# Antibody Fv design against Desulfitibacter Prp

The target was the ribosomal processing cysteine protease Prp from Desulfitibacter, possibly a single domain of it.

Target sequence: MVIVKIIFKDKDNKEIVGFQIEGHAHFSQKGQDIVCSAVSVLAQTTIIGLGKYLCESSFNYSIKDGYLDCKLQNKLTSDENKAAQILLTTMYLGIQSIEESYASHVRILKEV

Starting Fv, numbered sequentially along each chain: VH: EVQLVESGGGLVQPGGSLRLSCAASGFTISDYTMHWVRQAPGKGLEWVAYINTYGGSTSYADSVKGRFTISADTSKNTAYLQMNSLRAEDTAVYYCARNNGKYFWLLSRDLAYWGQGTLVTVSS VL: DIQMTQSPSSLSASVGDRVTITCRASQSVSLFVAWYQQKPGKAPKLLIYSASQLQSGVPSRFSGSRSGTDFTLTISSLQPEDFATYYCQQANLSGRYTFGQGTKVEIK

Predicted starting complex, target first:
Amino acid sequence: MVIVKIIFKDKDNKEIVGFQIEGHAHFSQKGQDIVCSAVSVLAQTTIIGLGKYLCESSFNYSIKDGYLDCKLQNKLTSDENKAAQILLTTMYLGIQSIEESYASHVRILKEV
Amino acid sequence: EVQLVESGGGLVQPGGSLRLSCAASGFTISDYTMHWVRQAPGKGLEWVAYINTYGGSTSYADSVKGRFTISADTSKNTAYLQMNSLRAEDTAVYYCARNNGKYFWLLSRDLAYWGQGTLVTVSS
Amino acid sequence: DIQMTQSPSSLSASVGDRVTITCRASQSVSLFVAWYQQKPGKAPKLLIYSASQLQSGVPSRFSGSRSGTDFTLTISSLQPEDFATYYCQQANLSGRYTFGQGTKVEIK
Repeated sequence: MVIVKIIFKDKDNKEIVGFQIEGHAHFSQKGQDIVCSAVSVLAQTTIIGLGKYLCESSFNYSIKDGYLDCKLQNKLTSDENKAAQILLTTMYLGIQSIEESYASHVRILKEV
Repeated sequence: EVQLVESGGGLVQPGGSLRLSCAASGFTISDYTMHWVRQAPGKGLEWVAYINTYGGSTSYADSVKGRFTISADTSKNTAYLQMNSLRAEDTAVYYCARNNGKYFWLLSRDLAYWGQGTLVTVSS
Repeated sequence: DIQMTQSPSSLSASVGDRVTITCRASQSVSLFVAWYQQKPGKAPKLLIYSASQLQSGVPSRFSGSRSGTDFTLTISSLQPEDFATYYCQQANLSGRYTFGQGTKVEIK
């Protein structure tokens, strides 16, 4: 089971400020490797995009086998925040689409 | 424990051929990207080639393209570098290396594990 | 190919010093820069991947950072075992890998 945690700025669940993904190295279910790959590529592509449009001090991340973590810092410019919300919301929509089709393989958790 | 053991280095004349082997243990090479990196005596590192069998993909540095061929035998868990039309400037220690992440970590673009290297000397 | 220009080519420092090594990429490489340590007669060892991620088993005195196309390896408090040559490496989306020319660190 891949666990995707989406961290929102407020209780309205509109602005995303971070995410964490825990996909495990032990794939015992058929199709779990496909789901893990899809979620992982969406998350890694989002981090690449954040690196293109945000300066180093505007976000941090950790990328390890079976684990991804990313969090926005507090002082983004208006342009940086706009780019970050487009990227993070697009990732979230993609992962939701995967969860709809693979509910036994992916679970999304929402936090503030 | 991840281990990479290179073999097949030696002395060869210019224009000759040589085949290097990289025997892998502690992981399945079809899950990762395998690399060759070389270092001429007293010089810096030069990336040579990679292969990932899961994607059927290879890439070569311009300095070796058309002369060197990277391949893998997944049943033997071994990567190879076939070196043809060897030149004096190919003289180096040749290292085998593996990236950090499995195939679903498409963005792992590092050389996390290295063998101890094998020396290739091209001279008349 | 993308070139990685390291500076300085060599440096000499004392135990406990803060050491900074810089690599400049000739064009955008995003966050795909890694740093390696190599001691004489040994294979290179990965220190930092994805610009700033510390490889497992590497001491926390090593850190990496990025500003545009400039990448920095920092050793916060140099130790005797840190005498080595350090290399940066890029691997953007071109399918090609390029190393910097190396920086030799000598400890007094």

Every structure and binding outcome described here was computed rather than measured.

## 1. Heavy W105Y

Heavy W105, in CDR-H3, lay against target I63, K64 and D65, where a strand runs into a loop. Changing it to tyrosine appeared detrimental to predicted binding, and the starting design remained the current lead.

The variant could not be placed on the target with confidence, so it offered no new contacts to inspect. Tyrosine kept an aromatic ring, but its smaller face may have covered this patch less well than the indole did.

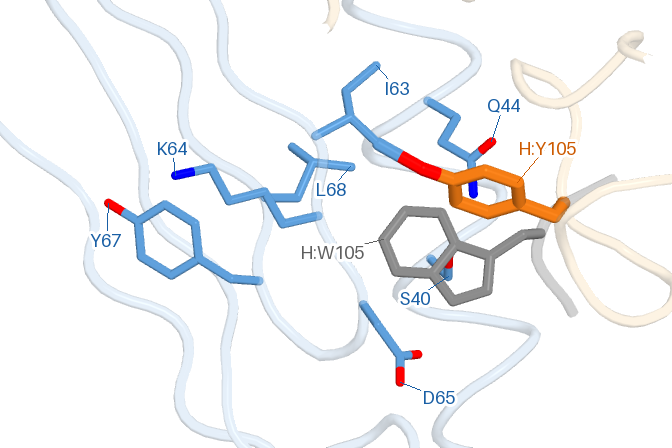
Heavy W105Y near target I63, K64 and D65, with the old side chain in gray, the new one in orange and target residues in blue. Here and below, any dashes link polar atoms that lie close in one sampled model; only those that persist from model to model count as bonds in the text.

## 2. Heavy W105D

This edit put a short, acidic side chain in place of the same tryptophan against target I63, K64 and D65. Carrying heavy W105D, the binder was predicted to bind worse than the current lead, and the edit was dropped.

No reliable binding mode emerged. Aspartate could in principle have paired with target K64, but it offered little nonpolar surface and may have brought like charge close to target D65.

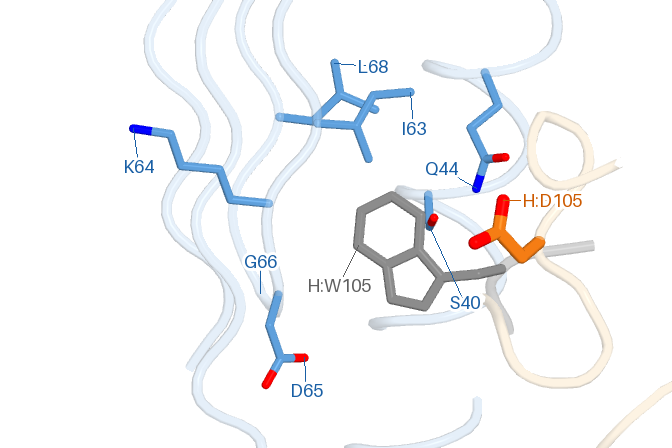
Heavy W105D with target I63, K64 and D65 among the surrounding residues.

## 3. Heavy L107A

Heavy L107, also in CDR-H3, rested on Q44 and I48 of a target helix, and its backbone hydrogen-bonded to Q44. Compared with the current lead, the alanine variant came out worse in predicted binding, so leucine stayed.

The position of this variant on the target was uncertain. Alanine could still have made a backbone bond, which suggested that side-chain bulk helped to seat the loop against the helix.

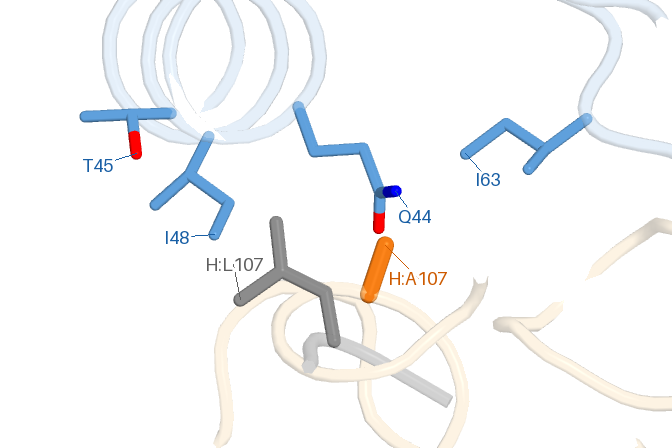
Heavy L107A beside target Q44, T45, I48 and I63.

## 4. Heavy W105G

Glycine removed the whole side chain through which heavy W105 touched target I63, K64 and D65. Edited in this way, the binder was expected to hold the target less strongly than the current lead, and the edit was set aside.

The modelling did not settle on a dependable complex. Glycine may have loosened CDR-H3, but since tyrosine and aspartate had also lost ground, the simplest shared explanation was the missing indole.

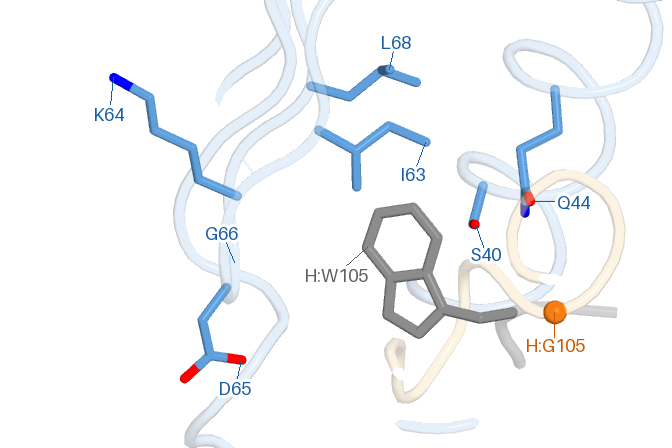
Heavy W105G near target Q44, I63, K64 and D65.

## 5. Light S52N

Light S52, in CDR-L2, formed a hydrogen bond with Y61 on a target strand. When asparagine was introduced, predicted binding improved by a large margin, and this variant became the current lead.

Light N52 kept the bond to target Y61 and added one to target E56, on which light R66 now packed as well. Heavy F104 lost contact with target F27, and heavy W105 with target D65. The longer side chain probably spanned the gap to this part of the target better than serine, although the new hydrogen bond need not have been the cause of the gain.

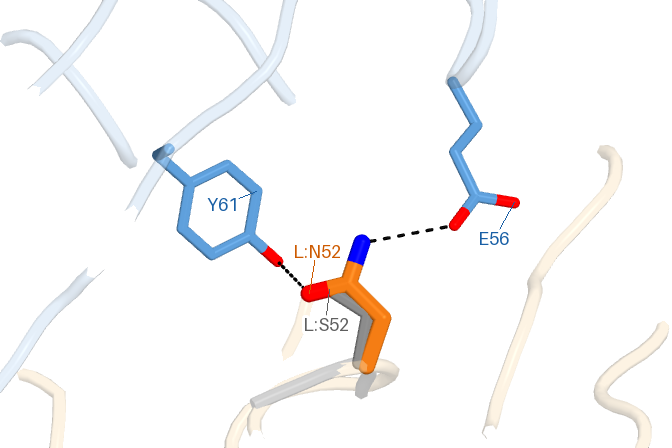
Light S52N beside target E56 and Y61.

## 6. Light S50Y

Light S50, in CDR-L2, engaged the target only through a hydrogen bond from its own backbone to target Y61. With tyrosine in place, modelled binding was stronger than for the current lead. The new lead carried both light S52N and light S50Y.

Light Y50 retained the backbone bond, packed against target I48 and I63, and hydrogen-bonded to target Q44. It seemed well suited to bridging helix and strand, with a ring for the isoleucines and a polar tip for the glutamine. CDR-H3 also adjusted: heavy W105 gained contacts with target S37 and S40, while heavy L106 left target Q44 and heavy Y103 left target F27.

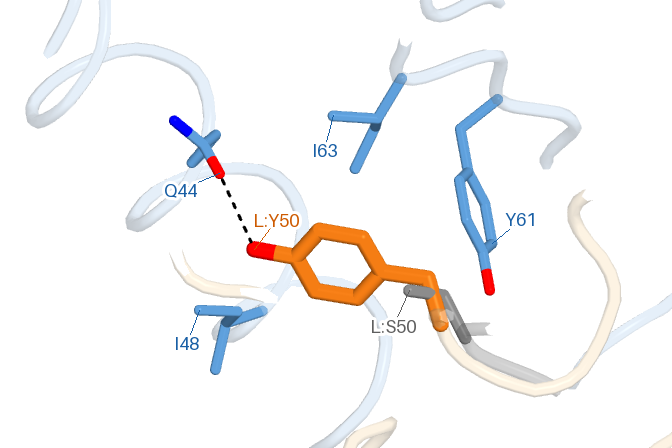
Light S50Y among target Q44, I48, Y61 and I63.

## 7. Light Y50H

Histidine replaced the light-chain tyrosine that touched target I48 and I63 and bonded to target Q44 and Y61. Light Y50H appeared highly detrimental to predicted binding, and tyrosine was retained.

The variant had no trustworthy placement on the target. Its shorter, more polar ring may have sat poorly between the isoleucines without reaching target Q44. Serine had been workable here, so a poor fit seemed a likelier explanation than lost contacts alone.

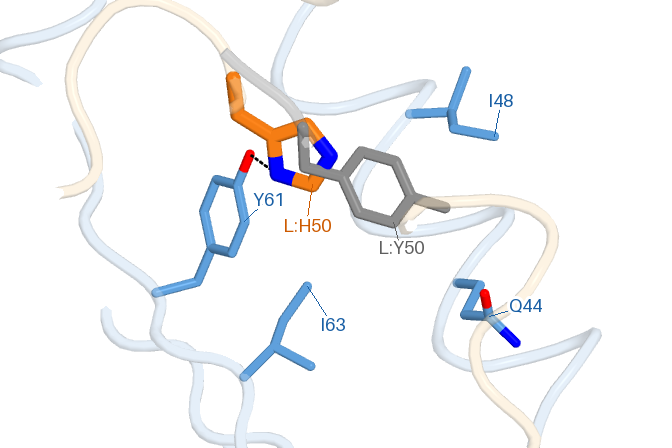
Light Y50H shown with target Q44, I48, Y61 and I63.

## 8. Heavy K102P

Heavy K102, in CDR-H3, had no persistent contact with the target. Carrying proline there, the binder bound worse than the current lead in the predictions, and the edit was not kept.

Heavy P102 made no lasting contact either, but its neighbours changed partners. Heavy Y103 settled against target A25, D33 and C36, heavy F104 lost target V41, and heavy W105 lost its packing and hydrogen bond with target S37. Proline restricts the backbone, so it probably acted by reshaping the loop.

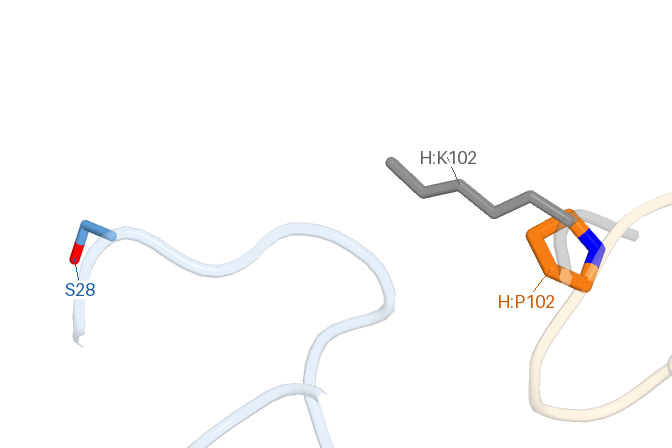
Heavy K102P with target S28 drawn nearby.

## 9. Heavy W105E

In the current lead, heavy W105 packed on target A25 and S37, hydrogen-bonded to S37, and bonded through its backbone to target S40 and Q44. Against that reference, the glutamate variant came out far worse in computed binding and was discarded.

The binder shifted, and heavy E105 only grazed target Q44, K64 and D65. Heavy Y103 gained contacts with target D33 and S40, and heavy F104 traded target V41 for C36. Heavy L106 lost target I63 and K64. As with tyrosine, aspartate and glycine, the likely problem was the loss of the large indole, perhaps compounded here by charge.

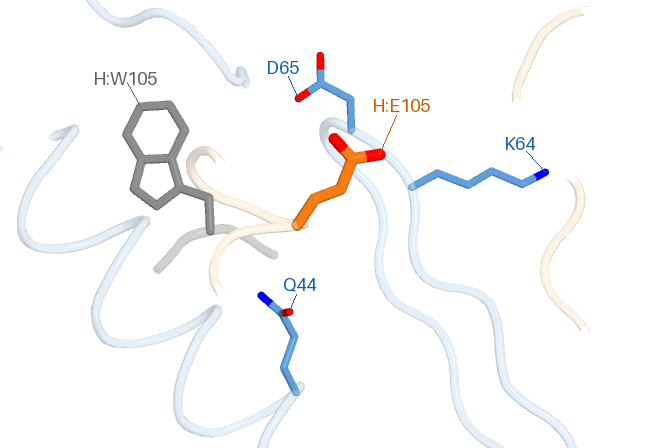
Heavy W105E near target Q44, K64 and D65, with the old binder superposed on the new pose.

## 10. Light N52M

By this stage, light N52 hydrogen-bonded to target Y61 but no longer to target E56. Edited to methionine, the binder was expected to bind about as strongly as the current lead, which kept its asparagine.

Light M52 packed on target Y61 instead of bonding to it. Light Q53 lost its contacts with target Y61 and S62, while heavy K102 gained a salt bridge with target D33, heavy W105 reached target C36 and heavy L106 reached target D65. These changes may have offset one another. The result suggested that reach toward target Y61 mattered more at this position than a particular hydrogen bond.

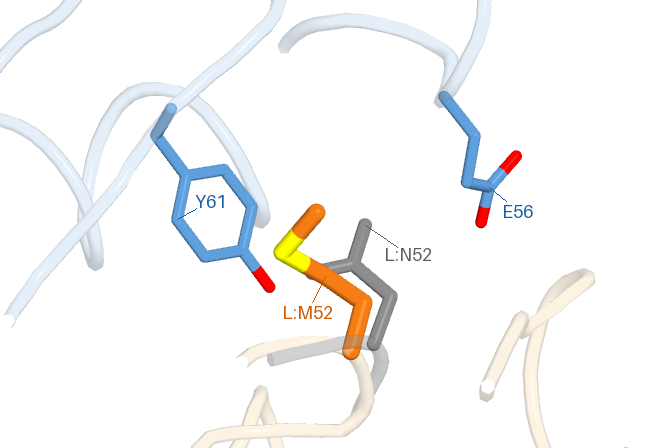
Light N52M next to target E56 and Y61.

## 11. Heavy L107Y

Heavy L107 now packed on target Q44 and still bonded to it through the backbone. When tyrosine was introduced, predicted binding stayed about the same, and the current lead was unchanged.

Heavy Y107 preserved the backbone bond but not the packing. Heavy F104 moved from target V41 and Q44 to F27 and S37, heavy Y103 bonded to target D33, and heavy W105 lost its bond to target S37. Taken with the earlier alanine result, this suggested that a bulky side chain supported the loop without needing an exact fit to the target.

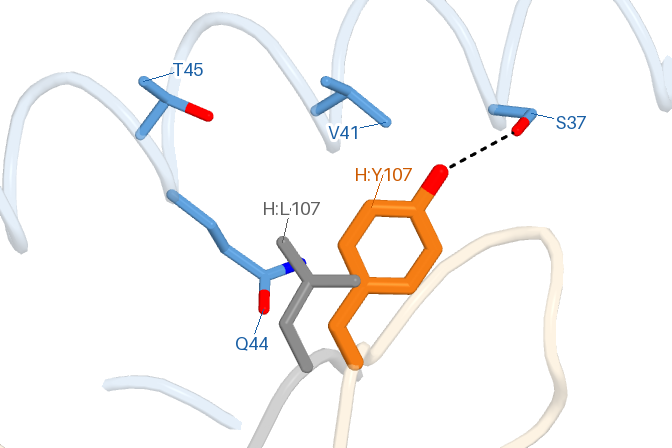
Heavy L107Y alongside target S37, V41, Q44 and T45.

## 12. Light Y49D

Light Y49, a framework residue just before CDR-L2, hydrogen-bonded to the backbone of target I63. With aspartate in place, modelled binding was weaker than for the current lead, so tyrosine stayed.

Light D49 made no sustained contact with the target. Backbone bonds from light L54 to target K64 and from heavy F104 to target Q44 also disappeared. Aspartate was probably too short to reach the strand and, unlike the tyrosine hydroxyl, would not normally donate a hydrogen bond.

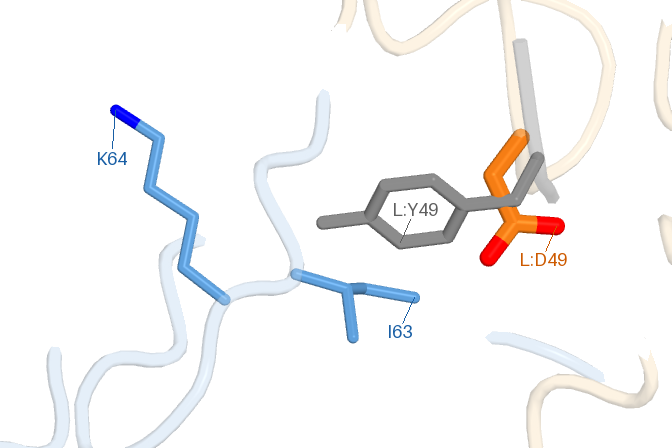
Light Y49D near target I63 and K64.

## 13. Light F32M

Light F32, in CDR-L1, lay against I48 on the target helix. Changing it to methionine appeared beneficial to predicted binding, and the edit joined light S50Y and light S52N in the current lead.

Light M32 still packed on target I48, so its own contacts did not explain the gain. Nearby, light S30 formed hydrogen bonds to the backbone of target I48 and K52. Heavy L107 gained target V41, while light L54 lost its bond to target K64. A slimmer, flexible side chain may have let CDR-L1 settle closer to the helix while preserving hydrophobic contact.

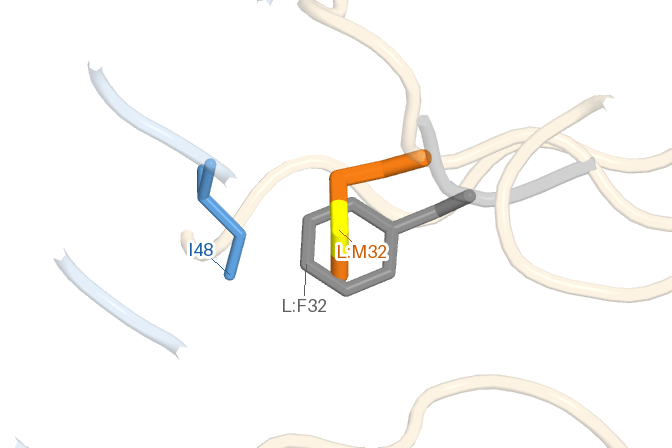
Light F32M against target I48.

## 14. Heavy Y103W

Heavy Y103, in CDR-H3, only brushed target D33 and S37. Carrying tryptophan there, the binder was predicted to bind much like the current lead, and the edit was not carried forward.

Heavy W103 packed on target S37, with no changes seen elsewhere. A larger ring against a small polar residue probably buried too little nonpolar surface to matter.

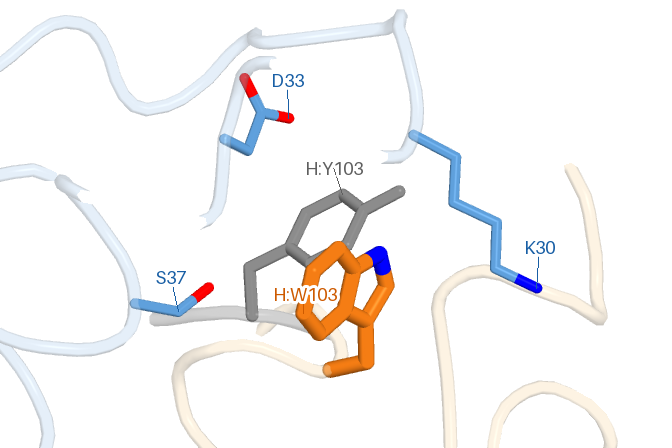
Heavy Y103W near target K30, D33 and S37.

## 15. Light S28E

Light S28, in CDR-L1, made only glancing contact with target K52. Measured against nothing but the modelled current lead, the glutamate variant was roughly equivalent in predicted binding, and serine remained.

Light E28 packed against target K52, but the opposite charges formed no salt bridge. Heavy L107 lost target V41, and light L31 lost target G51. Any benefit from the added contact may have been cancelled by those losses.

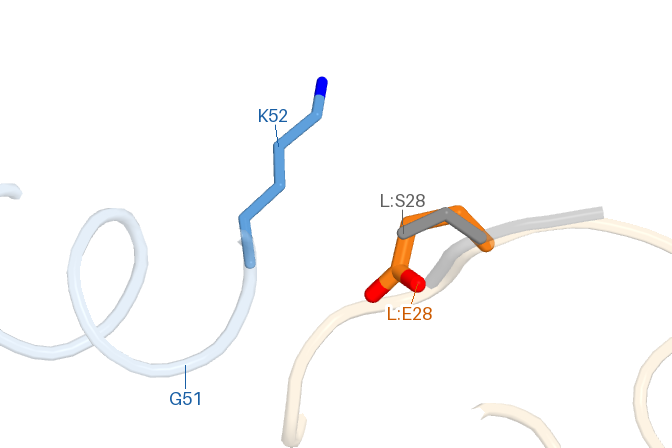
Light S28E beside target G51 and K52.

## 16. Light A51F

Light A51, in CDR-L2, lay just within reach of target Y61. Edited to phenylalanine, the binder was expected to bind far less strongly than the current lead, and alanine was kept.

Light F51 packed on target E56 and Y61, and light L31 gained target I48. However, light S30 lost its hydrogen bond and packing with target K52, and light R66 no longer packed on target E56. The ring probably crowded its neighbours, displacing interactions worth more than those it added.

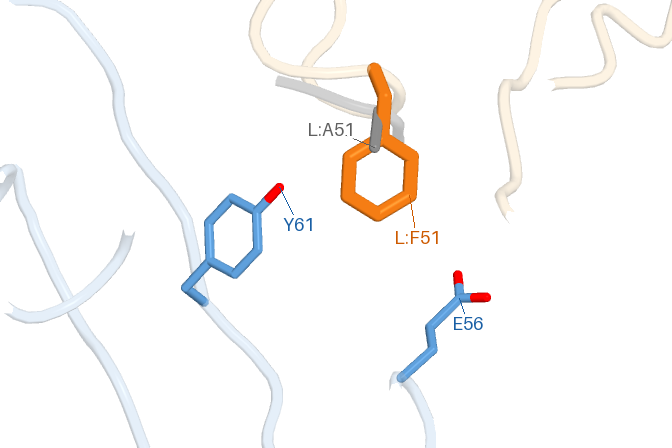
Light A51F with target E56 and Y61.

## What the predictions favor against Prp

The best design came from trial 13 and carried light F32M, S50Y and S52N. It was predicted to bind far better than the starting Fv, with a confidently modelled interface.

Final sequence: VH: EVQLVESGGGLVQPGGSLRLSCAASGFTISDYTMHWVRQAPGKGLEWVAYINTYGGSTSYADSVKGRFTISADTSKNTAYLQMNSLRAEDTAVYYCARNNGKYFWLLSRDLAYWGQGTLVTVSS VL: DIQMTQSPSSLSASVGDRVTITCRASQSVSLMVAWYQQKPGKAPKLLIYYANQLQSGVPSRFSGSRSGTDFTLTISSLQPEDFATYYCQQANLSGRYTFGQGTKVEIK

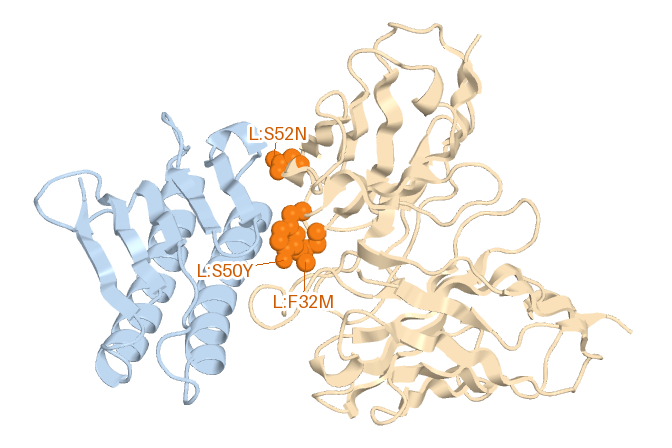
The whole final complex, with the target in pale blue, the binder in pale orange and side chains that differ from the start as orange spheres.

The predictions favored a binder that spanned the target helix from V41 to K52 and the neighbouring strand from F59 to I63, mainly with its light chain. On the strand side, they favored tyrosine at light 49 to reach the target I63 backbone, and tyrosine at light 50 to pack on I63 and bond to target Q44. Light 52 did well with a side chain longer than serine facing target Y61, either asparagine or methionine. Light 51 was better left small.

On the helix side, flexible, hydrophobic methionine was preferred to phenylalanine at light 32, against target I48. Light S30 bonded to the target I48 and K52 backbone, and light L31 covered target I47, G51, F59 and Y61. Light Q53 bonded to the strand backbone, and light R66 engaged target G51, L54 and E56. These four light-chain positions were never edited, so their importance was inferred from contacts alone.

In CDR-H3, heavy F104 bonded through its backbone to target Q44, and heavy 107 favored a bulky residue near target V41 and Q44. Tryptophan was preferred to every replacement tried at heavy 105, although its partners shifted and it was not among the steady contacts of the final model.

The predictions argued against replacing heavy W105, trimming heavy 107 to alanine or putting proline at heavy 102. They also disfavored aspartate at light 49, histidine at light 50 and a large ring at light 51. Extra contacts from heavy 103 or light 28 brought no predicted gain.